A phenylalanine on a helix of the target, the arginine repressor of Kingella kingae, lies at the center of this binding site, where all three helices of a 74-residue minibinder meet it. Every structure and binding effect described here is computed, and none has been measured in a laboratory.

Target sequence: MAWLREILNKQPNIEVTEQGIVNRSMYQYNQLIEWQDINAFELRHYGQYMIIVHTKQPEKYLVQLKAMPHFIAYLNKMTCGQTIFLVLAGYDERTATIFMDYLQEQLTQFQAA

Starting binder: SARDELYNALFSFSADSEEEFEAGVKKLRRMLNDVLREFADKFTKESREKAIRMFDDVVEDMYEEFLEEQRAKQ

Predicted structure:
Amino acid sequence: MAWLREILNKQPNIEVTEQGIVNRSMYQYNQLIEWQDINAFELRHYGQYMIIVHTKQPEKYLVQLKAMPHFIAYLNKMTCGQTIFLVLAGYDERTATIFMDYLQEQLTQFQAA
Amino acid sequence: SARDELYNALFSFSADSEEEFEAGVKKLRRMLNDVLREFADKFTKESREKAIRMFDDVVEDMYEEFLEEQRAKQ
Repeated sequence: MAWLREILNKQPNIEVTEQGIVNRSMYQYNQLIEWQDINAFELRHYGQYMIIVHTKQPEKYLVQLKAMPHFIAYLNKMTCGQTIFLVLAGYDERTATIFMDYLQEQLTQFQAA
Repeated sequence: SARDELYNALFSFSADSEEEFEAGVKKLRRMLNDVLREFADKFTKESREKAIRMFDDVVEDMYEEFLEEQRAKQ
């Protein structure tokens, strides 16, 4: 999937691994979000595209965030029960949708195994 | 929504002077108060106070970035 690899290379702060998603997209965190903790993905736009990661354990991933992502994660937790989002810097809607679909495919493959 | 408006304002924040910075922060704080009001049933007194403390931490980081930007213009 050369075109998917190209899209992933344009977002070096988000890494997809066998264990889960490594999220460095907000202030350079090395936060691994494990596939077993993920329920779903939701695409949103707040001046830039972001993917909200719906997790079974929202409080597990709050620790170690810098001020801005920690604040936003906390508000998301309190207002809608979700804490994690992936920032898709420079993506347009089409590219962001393709990336979200790719993440959903990886999650589905994990759940089937 | 009040939350979407706050997030958009945070991600687009900029200021060219201390006066603009202070005014922008006051506007952001009013937007936070709107979120806390819209979702009042989701917050206790304690979690509301925590959100405000975390907002203050964000403002501290934003101010450090503002100062660094001002030094870079010299």

That phenylalanine is the target's F71, part of a largely nonpolar surface that includes M68, I72, Y74 and L75, with the polar N76 and T79 alongside. Substitutions are always in the binder, and each design is built on and compared with the running best, initially the starting binder.

## Design 1: D4F

Problem. The binder's D4, in helix 1, rests against the target's Y46. What does D4F do?

Solution. Predicted affinity is higher, and this becomes the running best. F4 keeps Y46 and reaches the target's M50, while the binder's R3 gains a hydrogen bond to the target's N76. The ring probably covers this nonpolar patch better than a short carboxylate does.

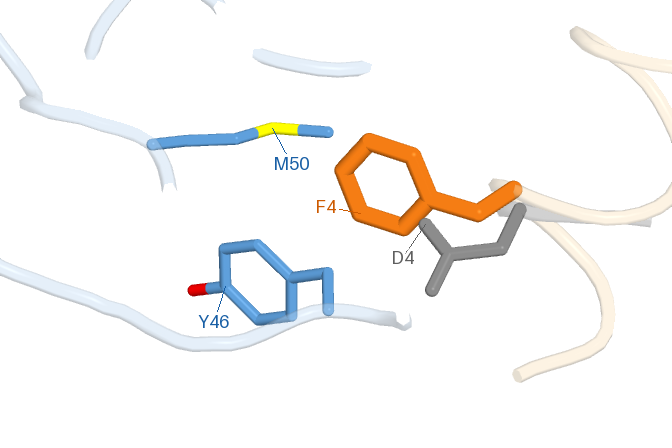
D4F beside the target's Y46 and M50, with the old binder laid onto the new pose, the old side chain gray, the new one orange and target residues blue. The close-ups each come from a single predicted structure, whose polar contacts are dashed; the text goes by what most predictions agree on, which may be fewer bonds.

## Design 2: L32F

Problem. In binder helix 2, L32 lies against the target's F71 and L75. How does L32F compare?

Solution. Predicted affinity is about the same, so L32 stays. F32 meets the same partners, and the binder's S47 loses its backbone hydrogen bond to the target's Y74. Either hydrophobic side chain appears to serve.

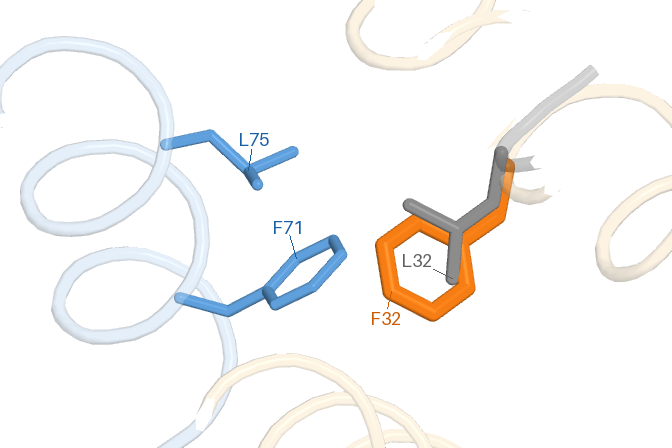
L32F with the target's F71 and L75.

## Design 3: A51M

Problem. The binder's A51, in helix 3, touches the target's Y74. What follows from A51M?

Solution. The prediction hardly moves, and A51 is kept. M51 adds the target's F71 and L75, and the binder's R3 and V35 also reach L75. However, the binder's L32 and F43 lose L75, and its S47 loses the bond to Y74. The longer side chain seems mainly to redistribute packing.

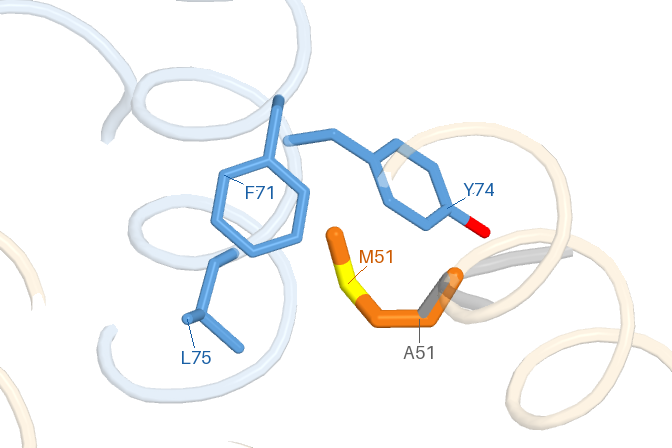
A51M with the target's F71, Y74 and L75.

## Design 4: M62S

Problem. M62, in binder helix 3, only grazes the target's M68. What is the effect of M62S?

Solution. Predicted binding holds level, and the running best stands. S62 has no lasting contact. The binder's F11 gains the target's Q28, while its Y7 loses a hydrogen bond to the backbone of the target's I72. The methionine probably contributes little here.

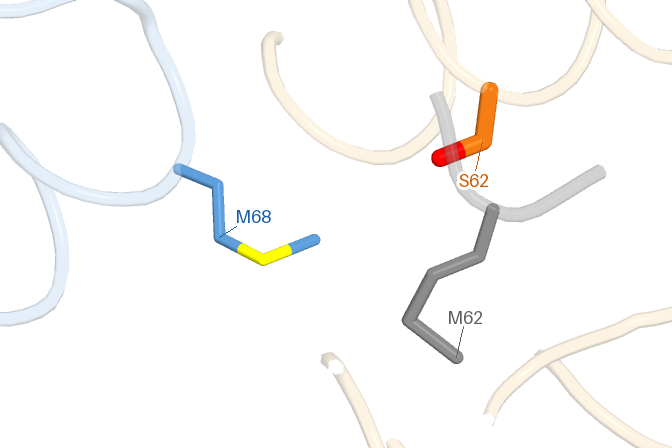
M62S with the target's M68.

## Design 5: F4D, N33Y, I52F

Problem. The binder's F4 covers the target's Y46 and M50, while N33 in helix 2 and I52 in helix 3 have no steady partner. How do F4D, N33Y and I52F fare together?

Solution. The design comes out behind in the prediction and is dropped. D4 keeps only Y46, and neither new ring engages the target. The binder's R3 loses its bond to the target's N76, and its A51 loses the target's Y74. Reversing design 1 is the likeliest cause, though it is not isolated here.

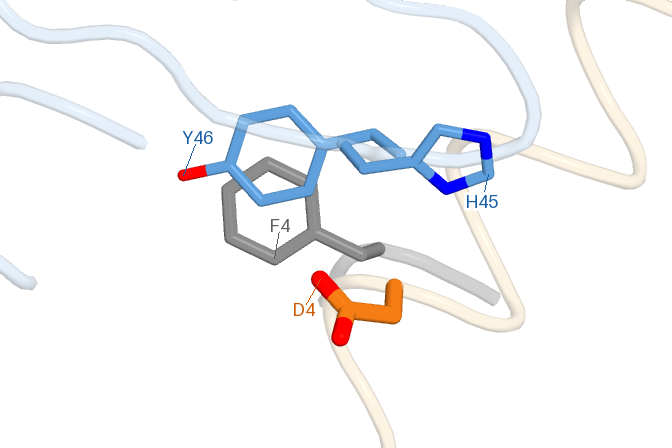
F4D near the target's H45 and Y46, with the old binder laid onto the new pose.

## Design 6: F11D

Problem. F11, in binder helix 1, nestles against the target's Y27, M68 and I72. What does F11D do?

Solution. The substitution is predicted to boost binding and joins the running best. D11 retains only Y27, so the contacts do not explain the gain.

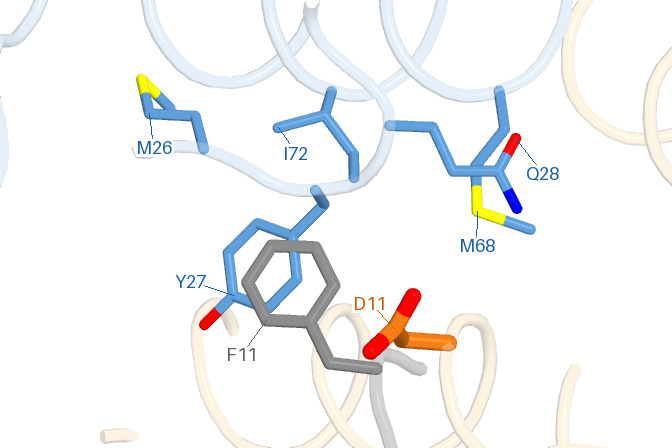
F11D with the target's Y27, M68 and I72.

## Design 7: Y7L, N8F

Problem. In binder helix 1, Y7 lies against the target's Y27, I72, L75 and N76 and hydrogen-bonds to N76, while N8 hydrogen-bonds to Y27. What follows from Y7L with N8F?

Solution. Predicted affinity decreases, and the pair is set aside. L7 keeps only I72, F8 finds no stable partner, and the binder's F43 loses L75. In this setting, hydrogen bonds and packing appear to be given up with nothing in return.

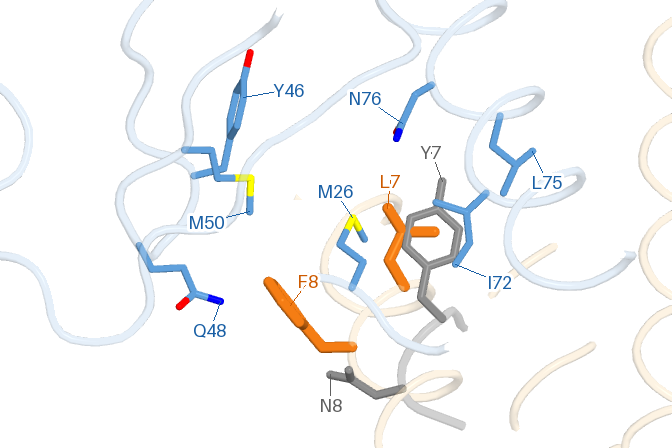
Y7L and N8F with the target's I72, L75 and N76.

## Design 8: I52V

Problem. I52, in binder helix 3, has no steady contact with the target. How does I52V compare?

Solution. No real change is predicted, and I52 stays. V52 also makes no contact, so trimming one carbon presumably leaves the interface alone.

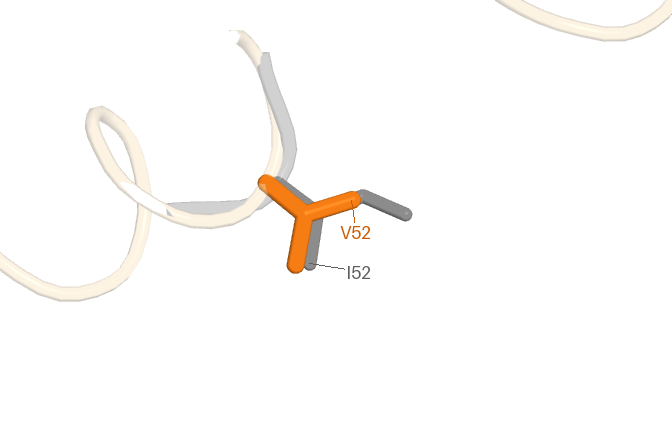
I52V, with no target residue close enough to be drawn.

## Design 9: R3N, Y7L

Problem. In helix 1, the binder's R3 hydrogen-bonds to the target's N76 and T79, and Y7 contacts the target's Y27, I72, L75 and N76. How do R3N and Y7L fare?

Solution. Predicted affinity is lower, leaving the running best in place. N3 preserves the arginine's bonds, but L7 touches only the target's M26 and I72. The binder's M62 gains the target's M68, and its F43 loses L75. Since design 7 shares Y7L, losing the tyrosine is a plausible but unproven cause.

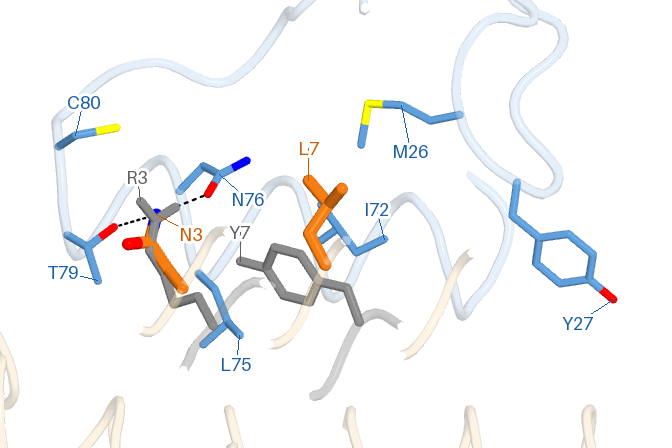
R3N and Y7L with the target's M26, I72, N76 and T79.

## Design 10: L10Y, M54V

Problem. The binder's L10, in helix 1, meets the target's M68 and F71, and M54, in helix 3, spans the target's H70, F71 and Y74. What do L10Y and M54V do?

Solution. This design comes out far behind in the prediction and is discarded. Y10 loses F71 and V54 loses Y74, while the binder's V58 and F43 lose F71 and L75 respectively. A hydroxyl may suit this nonpolar center poorly, and valine is shorter and less helix-friendly than methionine. Either or both could be responsible.

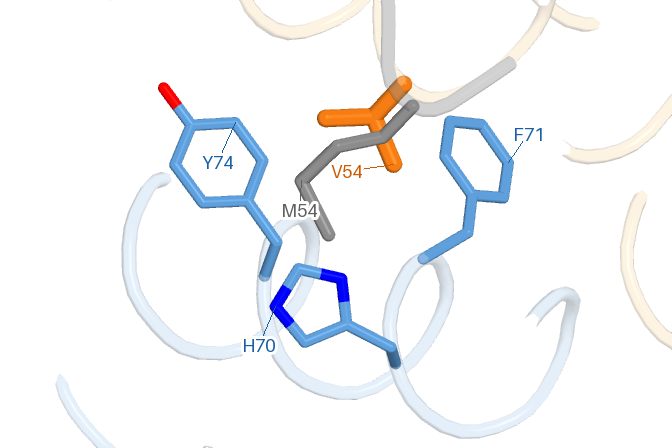
M54V with the target's H70, F71 and Y74.

## Design 11: R3N, F39N, V58G

Problem. The binder's R3 bonds to the target's N76 and T79, F39 in helix 2 rests on T79, and V58 in helix 3 contacts the target's A67, M68 and F71. What follows from R3N, F39N and V58G?

Solution. Predicted affinity increases, and all three are carried forward. N3 bonds to T79, N39 still touches it, and G58 merely brushes A67 and M68. The binder's K42 gains a hydrogen bond to the T79 backbone, its L10 reaches the target's I72, and its V35 reaches L75. Meanwhile, the binder's Y7 loses the target's Y27 and L75, and N8 loses its bond to Y27. Smaller side chains may let the helices settle differently, but no single substitution can be credited.

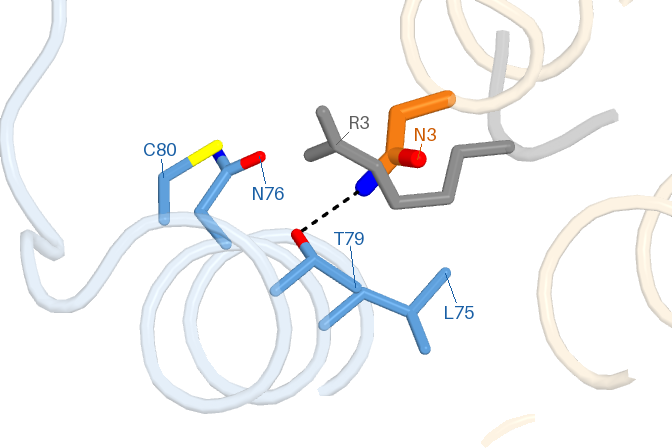
R3N with the target's L75, N76, T79 and C80.

## Design 12: N33Y

Problem. N33, in binder helix 2, has no lasting target partner. What is the effect of N33Y?

Solution. The design ties with the running best in the prediction and is not adopted. Y33 stays out of contact, and the binder's S47 loses its backbone bond to the target's Y74. A ring away from the interface apparently adds nothing.

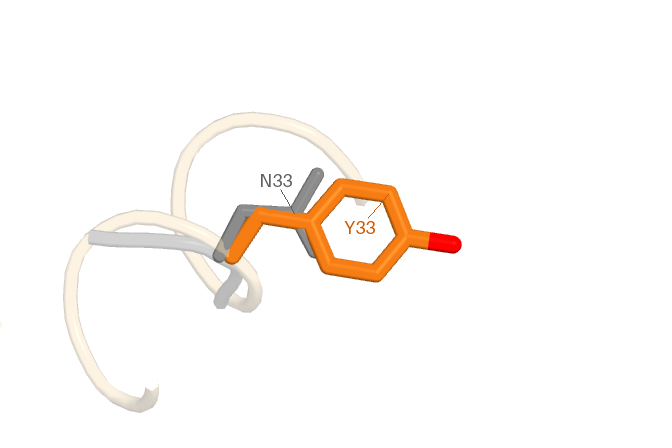
N33Y, with no target residue near enough to be drawn.

## Design 13: N8Q

Problem. The binder's N8, in helix 1, now lacks a steady contact. How does N8Q compare?

Solution. Predicted affinity is essentially unchanged, so N8 remains. Q8 finds no partner either, suggesting that a slightly longer amide is not enough to engage the target.

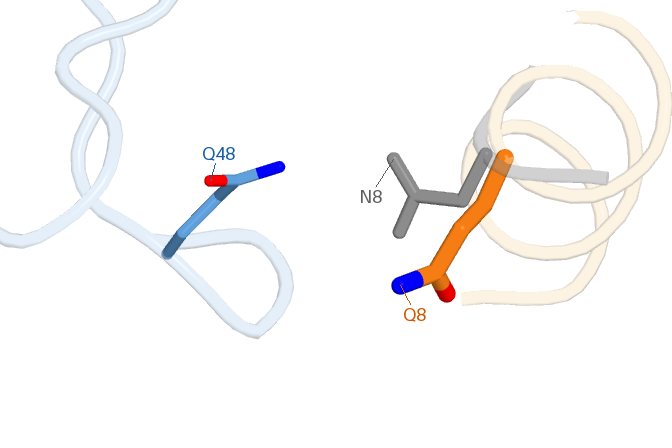
N8Q near the target's Q48.

## Design 14: F4Y, N8R, L10F

Problem. In binder helix 1, F4 touches the target's M50, N8 is unpaired, and L10 meets the target's Y27, M68 and I72. What do F4Y, N8R and L10F do?

Solution. Predicted binding stays similar, and none is kept. Y4 trades M50 for the target's Y46, G47 and Q48, R8 makes no steady contact, and F10 adds the target's F71. Position 10 thus seems able to hold a ring, though gains and losses may cancel.

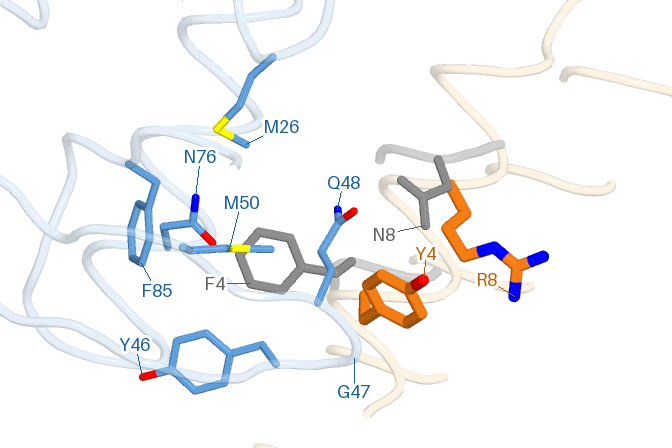
F4Y and N8R with the target's Y46, G47, Q48 and M50.

## Design 15: F4E, D11L

Problem. The binder's F4 rests on the target's M50, and D11 just grazes the target's Y27. How do F4E and D11L fare?

Solution. Neither design comes out ahead in the prediction, so the running best stands. E4 shifts to the target's G47 and Q48, and L11 settles against Y27. Either the effects offset each other or both positions are tolerant in this setting.

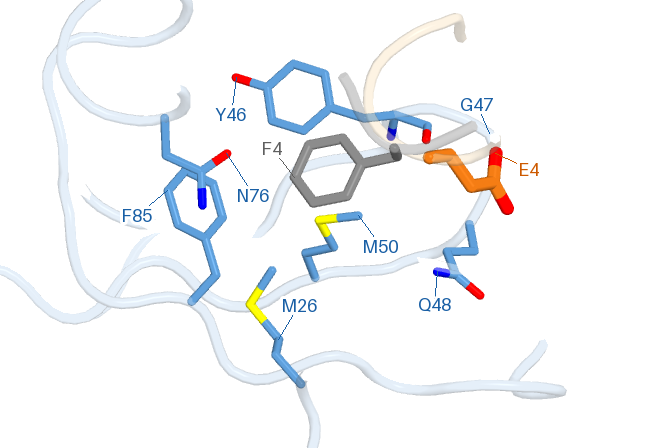
F4E with the target's G47, Q48 and M50.

## Design 16: Y7F, K42T, M62Y

Problem. The binder's Y7 contacts the target's M26 and I72 and hydrogen-bonds to N76. K42, in helix 2, bonds to the backbone of the target's T79, and M62 touches the target's M68. What follows from Y7F, K42T and M62Y?

Solution. Together they are predicted to diminish binding and are dropped. F7 reaches the target's V87 but loses N76, and T42 bonds to the backbone of the target's M78 instead of T79. Y62 adds the target's Y27, and the binder's L10 regains F71. The extra packing may not repay the lost N76 and T79 contacts, though the individual effects are unresolved.

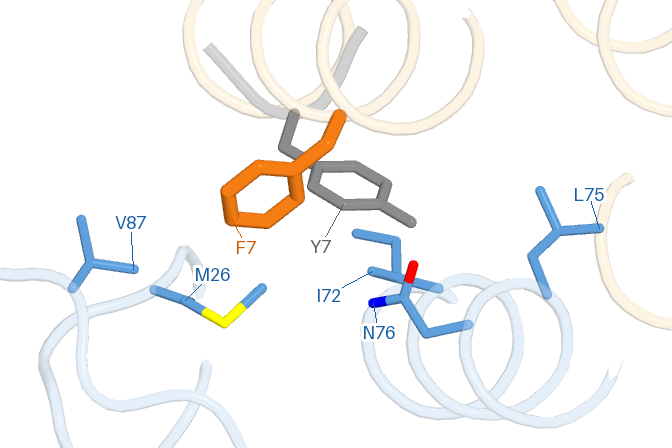
Y7F with the target's M26, I72, N76 and V87.

## Design 17: F4Y, Y7W, D11F

Problem. Along binder helix 1, F4 touches the target's M50, Y7 meets its M26, I72 and N76, and D11 brushes its Y27. What do F4Y, Y7W and D11F do?

Solution. Predicted affinity remains comparable, and the running best is retained. Y4 moves to the target's Y46, G47 and Q48, and F11 meets M26. W7 loses the hydrogen bond to N76 but reaches M50, so new packing may offset that loss.

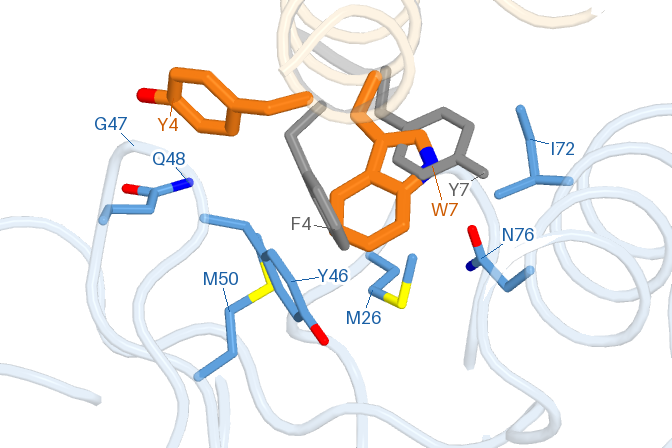
Y7W and F4Y with the target's M26, Y46, M50, I72 and N76.

## Design 18: Y7L, N8F

Problem. The binder's Y7 lies against the target's M26 and I72 and bonds to N76, while N8 has no steady partner. How do Y7L and N8F fare?

Solution. The pair comes out ahead in the prediction and is kept. L7 holds M26 and I72, and F8 reaches the target's Q48 and M50. The binder's N3 gains L75 and a bond to N76, its D11 bonds to the backbone of the target's Y27, and its S47 loses the bond to Y74. The contrast with design 7 probably reflects design 11, after which Y7 and N8 have less to lose and F8 can find partners.

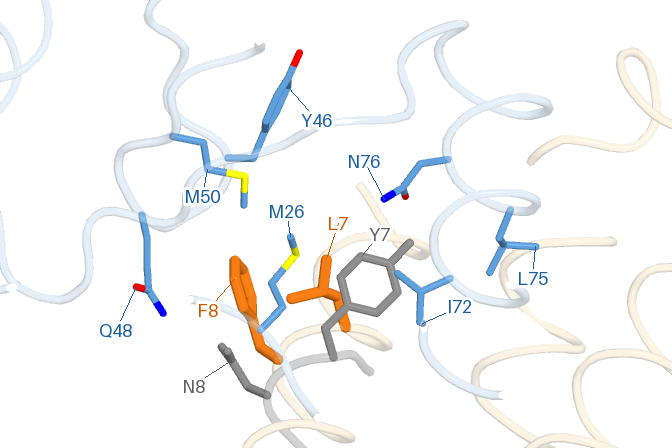
Y7L and N8F with the target's M26, Q48, M50, I72 and N76.

## What the target wants

Design 18 is the overall best, with a confidently modelled interface and a predicted affinity far higher than the starting binder's. It carries R3N, D4F, Y7L, N8F, F11D, F39N and V58G.

Final binder: SANFELLFALDSFSADSEEEFEAGVKKLRRMLNDVLRENADKFTKESREKAIRMFDDGVEDMYEEFLEEQRAKQ

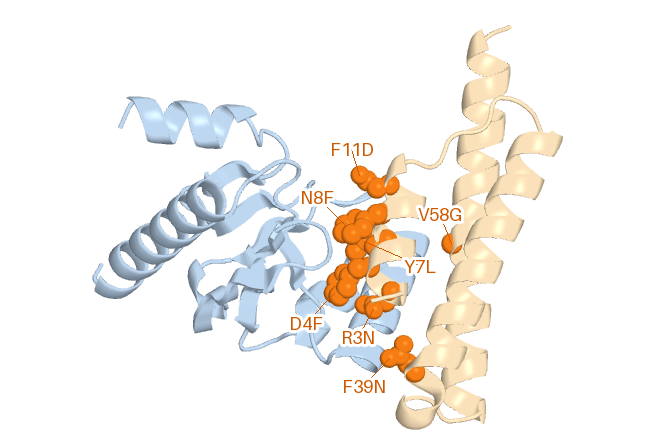
The final complex, with the target pale blue, the binder pale orange and side chains that differ from the start as orange spheres.

The predictions favor a hydrophobic center, with the binder's L6, L10, L32, M54 and F55 covering the target's M68, F71, I72, Y74 and L75. Beside it, they favor phenylalanines at binder positions 4 and 8 against the target's M50, with leucine at 7 against M26 and I72. That arrangement of 7 and 8 is favored only with the binder's N3, N39 and G58 in place.

At the rim, the models favor polar side chains: the binder's N3 and K42 bond to the target's N76 and T79, D11 bonds to the Y27 backbone, and E65 forms a salt bridge with the target's K66.

The predictions argue against combining L10Y with M54V, and against removing the binder's Y7 when nothing makes up for its contacts. Extra bulk at binder positions 32 and 51 brings no predicted gain, nor do the substitutions tried alone at 33 and 52, which lie off the interface.